Q: A phenylalanine sits on the helical face of this target, among other hydrophobic residues and flanked by charged ones. The protein is a DUF86 domain-containing protein from Cytophagales, possibly a single domain of it, and the binder is an antibody Fv.

Target: MTAYTQQLEEFIQDVLITIHANIRDLEEKKSFADPEEHDYIDGRLFSYIEMMAVLRASARDAGIDPAAIGL

Starting design: VH: QVQLVQSGAEVKKPGASVKVSCKASGYNFDIYGYNWVRQATGQGLEWMGGMDLADGETGYAQKFQGRVTMTTNTAISTAYMELSSLRSEDTAVYYCVRLMLYRLDGLWRAFAHPWGQGTLVTVSS VL: QSVLTQPPSASGTPGQRVTISCSGSSSNIGRSSVSWYQQLPGTAPKLLIYSNKLRLSGVPDRFSGSKSGTSASLAIGGLQSEDEADYYCAALDESNKLETVFGGGTRLTVL

Structure prediction before any mutation:
Amino acid sequence: MTAYTQQLEEFIQDVLITIHANIRDLEEKKSFADPEEHDYIDGRLFSYIEMMAVLRASARDAGIDPAAIGL
Amino acid sequence: QVQLVQSGAEVKKPGASVKVSCKASGYNFDIYGYNWVRQATGQGLEWMGGMDLADGETGYAQKFQGRVTMTTNTAISTAYMELSSLRSEDTAVYYCVRLMLYRLDGLWRAFAHPWGQGTLVTVSS
Amino acid sequence: QSVLTQPPSASGTPGQRVTISCSGSSSNIGRSSVSWYQQLPGTAPKLLIYSNKLRLSGVPDRFSGSKSGTSASLAIGGLQSEDEADYYCAALDESNKLETVFGGGTRLTVL
Repeated sequence: MTAYTQQLEEFIQDVLITIHANIRDLEEKKSFADPEEHDYIDGRLFSYIEMMAVLRASARDAGIDPAAIGL
Repeated sequence: QVQLVQSGAEVKKPGASVKVSCKASGYNFDIYGYNWVRQATGQGLEWMGGMDLADGETGYAQKFQGRVTMTTNTAISTAYMELSSLRSEDTAVYYCVRLMLYRLDGLWRAFAHPWGQGTLVTVSS
Repeated sequence: QSVLTQPPSASGTPGQRVTISCSGSSSNIGRSSVSWYQQLPGTAPKLLIYSNKLRLSGVPDRFSGSKSGTSASLAIGGLQSEDEADYYCAALDESNKLETVFGGGTRLTVL
């Protein structure tokens, strides 16, 4: 395994940690948000779900098992 | 804005096949999951099968294995469900749904949104 | 396959609080999130609650969801006549990420 490959794996894991934290924060925020904010929070949550799906598709197209990197 | 629109009602004889279409609009069709769920009159919801377009996985309920085929045409954002060897017990409303599917904390989460309006398939002799 | 268990019916009067239970197992509710759907007569189901307790935008705050272990619950406070509908819980089955298992449905009558 090259140093470059190890750096890419660490980069992806750091990105996923941030995305997961953002999803959790949005879910928590929604549990006490005013109804006027629900459309905005849903839009952001759904966008993160879409981004996770894009990452899974891209990993598979590159010949990477998404499950092996936590997707 | 986000919606699934299904093909119209069908009347079929036993032994025939039916192919229901489900056209998506308002979002990127190619990266979501899709399930087909049917409901006989006065009955509950029954999962028939689904596809995850993000990774190409497909699964059918064992009860329908060998009779059901689920396909897509991504150029026109359309999912299809074909059910063959129809019987009177297949009379039901058939729904397509977008499956919002993601992995979090090592586990899969999902919910169905939106639902198509449903397609009544009547199988009568 | 395992089916989530709901009471077949529930009822209440306007203004009351009604709770609909959903019982599953470690192979579905115990390891996946729960969603709830409302089906008004003659219409398609629609999403009310996702990720156990999050209301979809546009769903009144008198609807609330919870999950504990292998069971889930939908509560409807301040019951209104328009809440008369069939309610379904759902979760993923452990066998694959595509298989949704549904409850048998609960017909709610507003008296």

How should I read the trials?

A: All structures and binding outcomes are computed, with no experimental test behind them. HC and LC mark the antibody's heavy and light chains, each numbered sequentially, and unmarked residues are the target's. Each trial is compared with the reference, the best design so far.

Q: The first trial makes HC D to I at position 52 and LC S to L at position 57. HC D52 forms a salt bridge with R56, while LC S57 touches H38 and hydrogen-bonds to D39 and D42. Will the binder engage more strongly?

A: No, less strongly, by prediction, and no reliable pose emerges. Both substitutions put hydrophobic groups near charged partners, so either could be responsible.

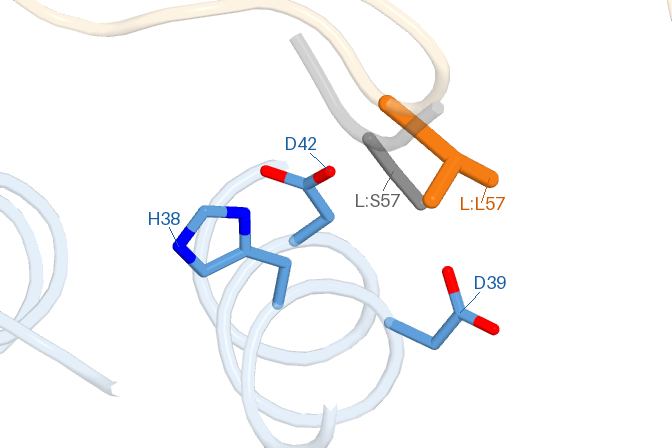
LC S to L at position 57 beside H38, D39 and D42, with the old side chain gray, the new one orange and target residues blue. Only one of the repeated predictions is pictured each time, with dashes for its possible hydrogen bonds; the text goes by what most predictions agree on, which may be fewer bonds.

Q: Next come HC L to Y at position 101, which grazes I49 and R56, and LC L to G at position 56, which rests on F46. Is this variant going to bind worse?

A: No, about equally in the model. HC Y101 gains a backbone hydrogen bond to R56, while LC G56 and HC M100 lose touch with F46. Gains and losses may cancel.

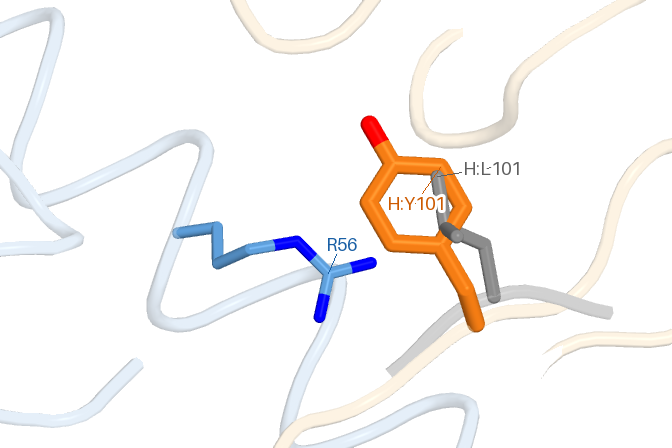
HC L to Y at position 101, with R56.

Q: HC A54 lies against A53 and R56, and HC F111 against F46 and I49. Is A to E at position 54 with F to Y at position 111 an upgrade?

A: No, it's a large predicted downgrade, with no dependable pose. Glutamate may crowd the helix, or the added hydroxyl may suit the hydrophobic patch poorly.

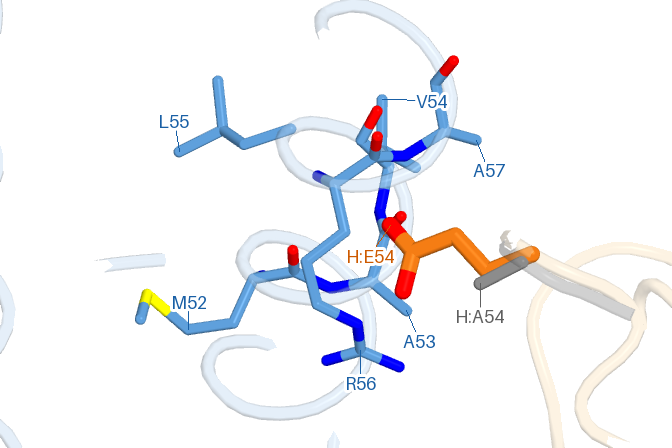
HC A to E at position 54, laid onto the earlier pose, with M52 through A57.

Q: LC R55 hydrogen-bonds to K30 through the backbone. Up, down or flat after R to K at position 55?

A: Flat, as computed. The bond persists, as expected of one that doesn't need the arginine side chain.

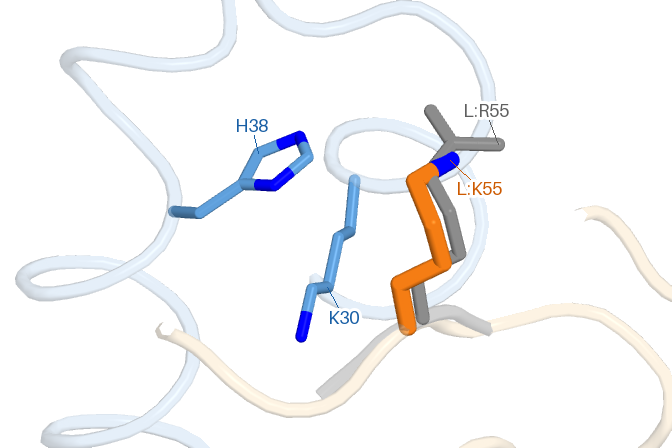
LC R to K at position 55, with K30 and H38.

Q: LC E94, in CDR-L3, has no lasting target contact. Would E to D at position 94 improve our hit?

A: No, the prediction is a lateral change. Aspartate keeps the charge and doesn't reach the target either.

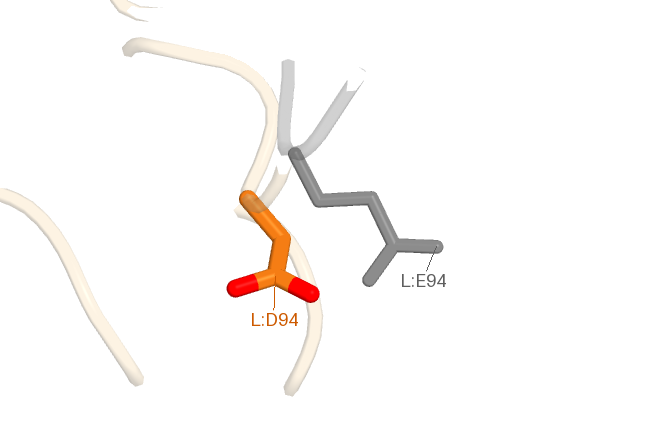
LC E to D at position 94, with no target residue near enough to draw.

Q: HC Y32, in CDR-H1, leans on E50 and hydrogen-bonds to it. Will Y to F at position 32 strengthen engagement?

A: No, predicted binding stays about as strong. The ring still meets E50, so the hydroxyl seems dispensable.

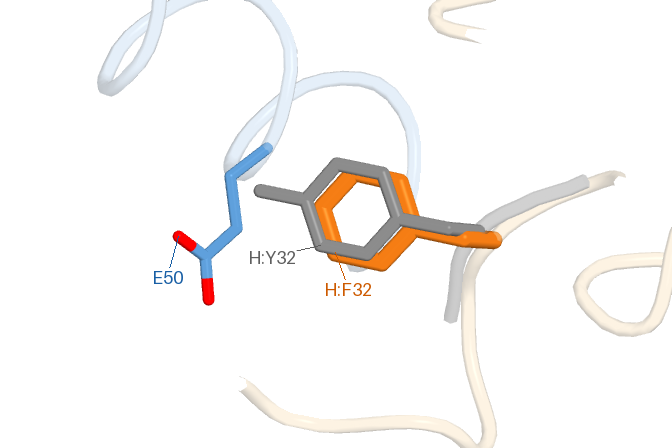
HC Y to F at position 32, with E50.

Q: HC I31 touches E50 and A53, HC W108 lies on R56, and HC F111 covers F46 and I49. Is binding worse with I to L at position 31, W to D at position 108 and F to T at position 111?

A: Yes, far worse in the model, which cannot place the antibody reliably. Losing the aromatic rings probably strips away packing, though no substitution is isolated.

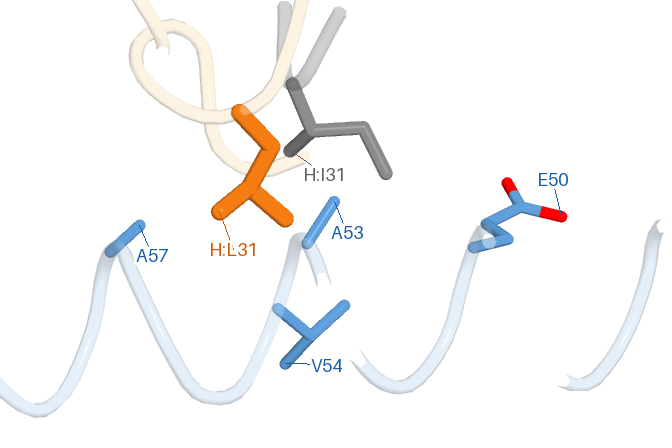
HC I to L at position 31, with E50, A53, V54 and A57.

Q: Take HC Y to R at position 32, next to E50, and LC R to S at position 55, backbone-bonded to K30. An upgrade?

A: No, a steep predicted downgrade, without a trustworthy pose. Arginine might seem a natural partner for E50, but the ring's shape may matter more. The serine could also be responsible.

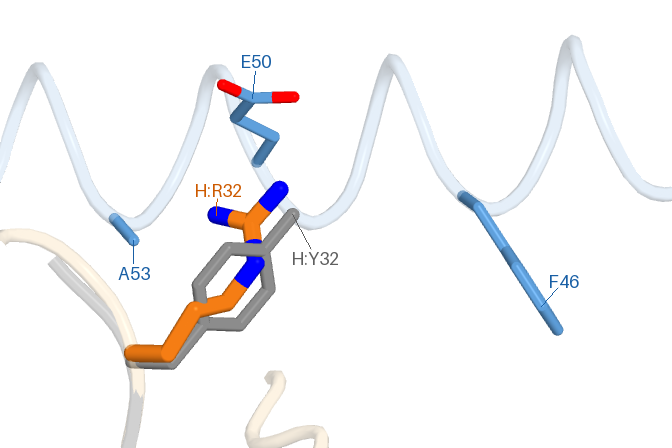
HC Y to R at position 32, laid onto the earlier pose, with F46, E50 and A53.

Q: Now HC Y to F at position 32, again at E50, joins HC R to L at position 109, where arginine forms a salt bridge with E27. Up, down or flat?

A: Up, by prediction, and this becomes the reference. HC F32 stays on E50, while HC L109 makes no lasting contact. Since phenylalanine alone is neutral, the leucine or the combination seems responsible, but the contacts don't explain why.

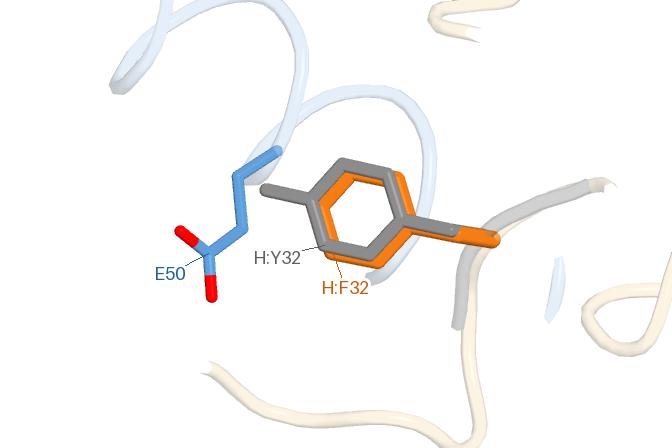
HC Y to F at position 32, with E50.

Q: HC Y102 hydrogen-bonds to E27 and lies against I49, and LC K53 brushes S31. Would HC Y to K at position 102 with LC K to F at position 53 improve our hit?

A: No, it's a major computed setback, with no credible pose. Lysine may replace the ring poorly beside I49, though the LC substitution could contribute.

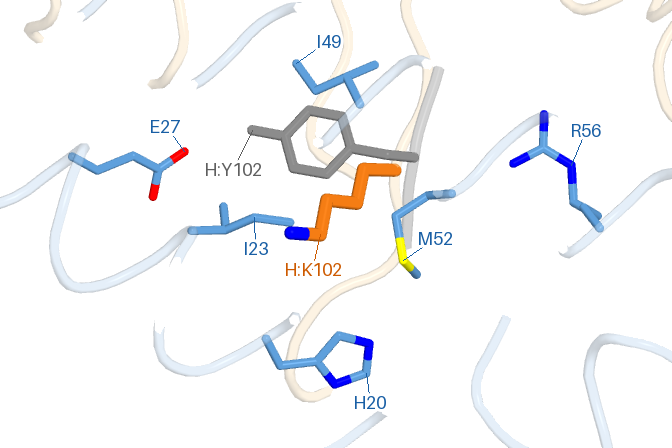
HC Y to K at position 102, laid onto the earlier pose, with surrounding residues including I23, E27 and I49.

Q: HC R103 touches L71, and LC L54 sits against E27 and K30. Will HC R to Q at position 103 and LC L to R at position 54 tighten engagement?

A: No, the model expects weaker binding. HC Q103 and LC R54 hydrogen-bond to the backbones of L71 and K29 respectively, but LC Y50 and LC R55 lose their bonds to K30. A positive charge beside that lysine may unsettle the loop.

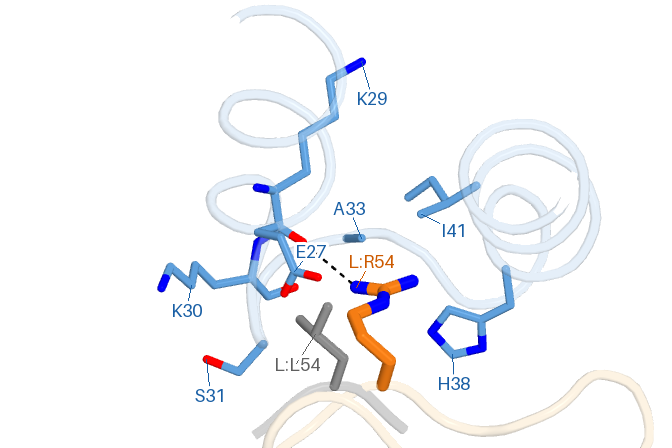
LC L to R at position 54, with neighbors including E27, K29 and K30.

Q: Consider HC Y to P at position 102, which meets E27 and I49, with LC L to F at position 54 and LC R to K at position 55, both at K30. Will this bind worse?

A: Yes, far worse by prediction, and the pose changes. HC P102 makes no lasting contact, LC F54 moves to I23, Y48 and I49, and LC K55 bonds to R56 through the backbone. Proline may distort CDR-H3, but its effect isn't isolated.

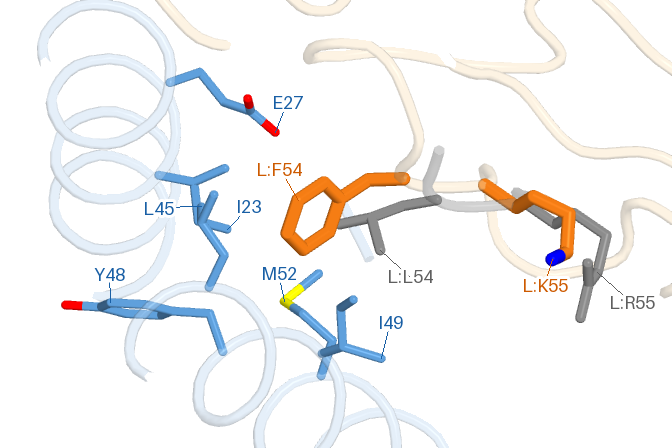
LC L to F at position 54 and R to K at position 55, with the old binder laid onto the new pose near I23, Y48 and I49.

Q: HC D55 has a backbone hydrogen bond to R60, HC G56 skims R60, and HC L109 has no stable partner. Are D to E at position 55, G to R at position 56 and L to R at position 109 an upgrade?

A: Yes, a predicted upgrade, and the new reference. HC E55 forms salt bridges with R56 and R60, HC R56 pairs with D61, and the restored HC R109 regains E27. Longer, complementary side chains plausibly suit this charged surface, though the credit can't be divided.

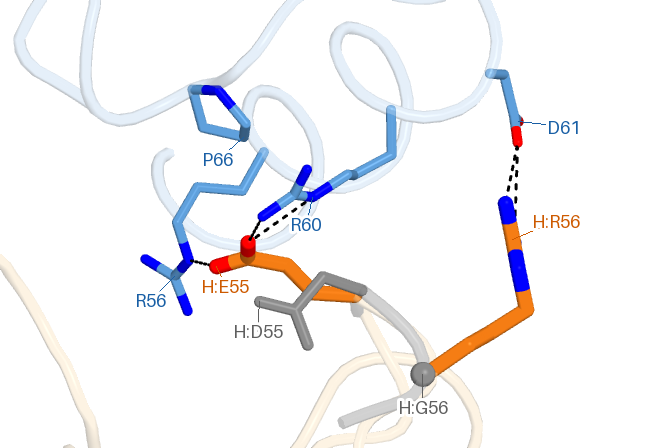
HC D to E at position 55 and G to R at position 56, with target R56, R60, D61 and P66.

Q: HC E55 now pairs with R56 and R60, and HC R103 rests on L71. Up, down or flat after E to S at position 55 and R to L at position 103?

A: Down, as modeled. HC L103 meets G70 and L71, but HC S55 hardly reaches R60. The lost salt bridges are a likely cost.

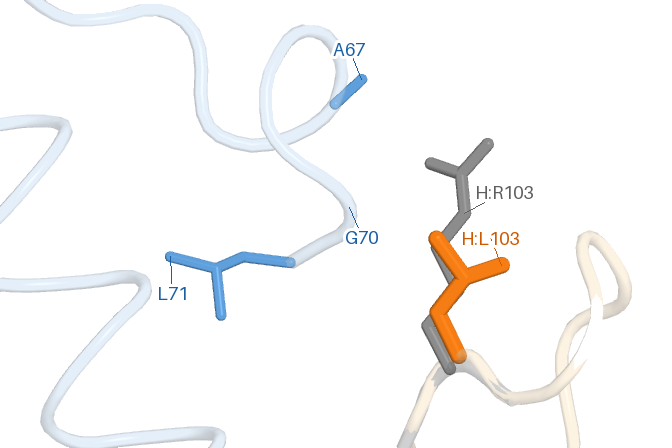
HC R to L at position 103, with A67, G70 and L71.

Q: HC F111 covers F46 and I49. LC Y50, in the framework, hydrogen-bonds to K30 and D42 and lies against L45 and F46, while LC L54 touches E27 and K30. Would HC F to Y at position 111, LC Y to M at position 50 and LC L to F at position 54 improve our hit?

A: No, a large setback is predicted. HC Y111 and LC F54 keep the same partners, but LC M50 only grazes K30 and D42. Losing tyrosine's combination of ring and hydroxyl may matter, although the other substitutions also appear in earlier poor variants.

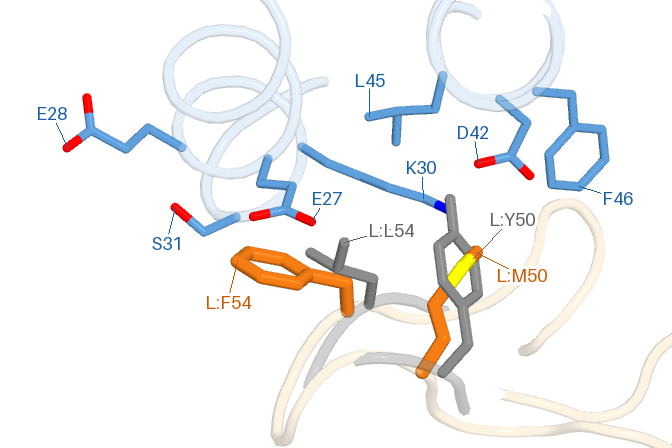
LC Y to M at position 50 and L to F at position 54, with residues including E27, K30, D42 and F46.

Q: HC E57 forms a salt bridge with R60, HC R103 touches L71, and HC F111 meets F46 and I49. Will E to D at position 57, R to Y at position 103 and F to W at position 111 strengthen engagement?

A: No, computed binding is much weaker. HC D57 and HC Y103 lose their partners, while HC W111 stays on the patch. Aspartate may be too short, and tryptophan too bulky.

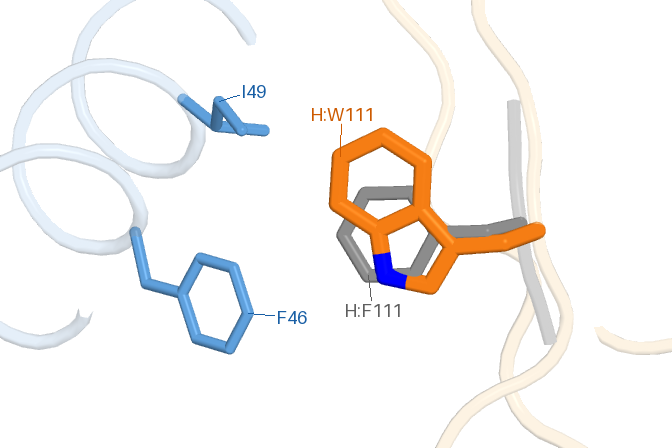
HC F to W at position 111, with F46 and I49.

Q: HC Y102 touches I23 and I49 and hydrogen-bonds to E27, while LC K53 brushes S31. Is binding worse with HC Y to F at position 102 and LC K to R at position 53?

A: No, about equal by prediction. HC F102 keeps I49 but loses I23 and E27, LC R53 skims E27, E28 and S31, and HC D52 gains a salt bridge with R56. The ring may matter more than its hydroxyl.

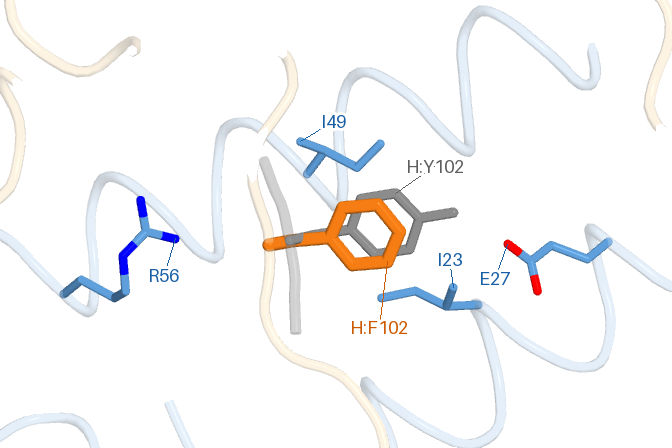
HC Y to F at position 102, with I23, E27, I49 and R56.

Q: LC R55 has its backbone bond to K30 and also lies against H38. Is R to Q at position 55 an upgrade?

A: Yes, a predicted upgrade that becomes the reference. LC Q55 keeps both contacts, and LC D61 now touches P35. Removing positive charge near K30 may help, which fits lysine changing little. Serine is also neutral, but appears only alongside another substitution.

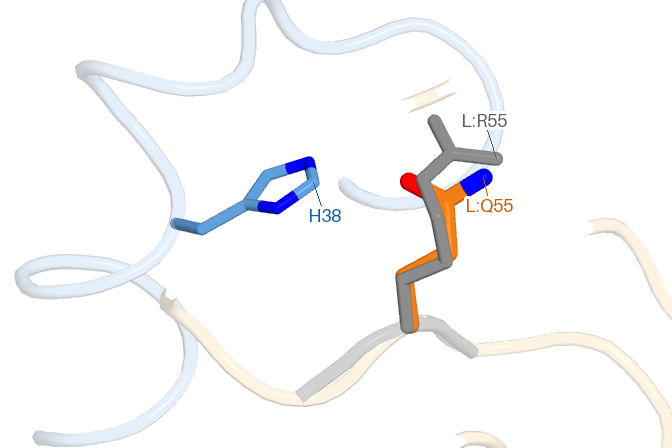
LC R to Q at position 55, with H38.

Q: Which design is best overall?

A: That last variant, predicted to bind far better than the start, with a confidently modeled interface. It carries HC F32, HC E55, HC R56 and LC Q55.

Final design: VH: QVQLVQSGAEVKKPGASVKVSCKASGYNFDIFGYNWVRQATGQGLEWMGGMDLAERETGYAQKFQGRVTMTTNTAISTAYMELSSLRSEDTAVYYCVRLMLYRLDGLWRAFAHPWGQGTLVTVSS VL: QSVLTQPPSASGTPGQRVTISCSGSSSNIGRSSVSWYQQLPGTAPKLLIYSNKLQLSGVPDRFSGSKSGTSASLAIGGLQSEDEADYYCAALDESNKLETVFGGGTRLTVL

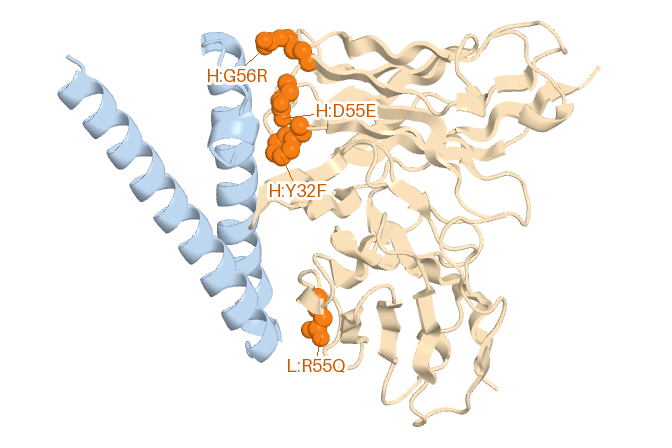
The final complex, with the target pale blue, the binder pale orange and side chains that differ from the start as orange spheres.

Q: What does this target want from a binder?

A: The predictions favor hydrophobic cover over F46 and I49, supplied by HC M100, HC F111, an aromatic ring at HC 102 and LC Y50. Every variant replacing HC F111 fares much worse, though always with other substitutions present. A ring at HC 32 suits E50, with or without a hydroxyl.

Around that center, the models favor long, complementary charges in CDR-H2: HC E55 and HC E57 toward the target's arginines, and HC R56 toward D61. Near K30 and H38 they favor LC L54 and neutral LC Q55, with small, polar LC S57 facing D39 and D42.

They suggest avoiding lost aromatic packing, shortened acidic side chains at R60, a bulky replacement for HC A54 and extra positive charge beside K30. These cautions are inferences from combined substitutions.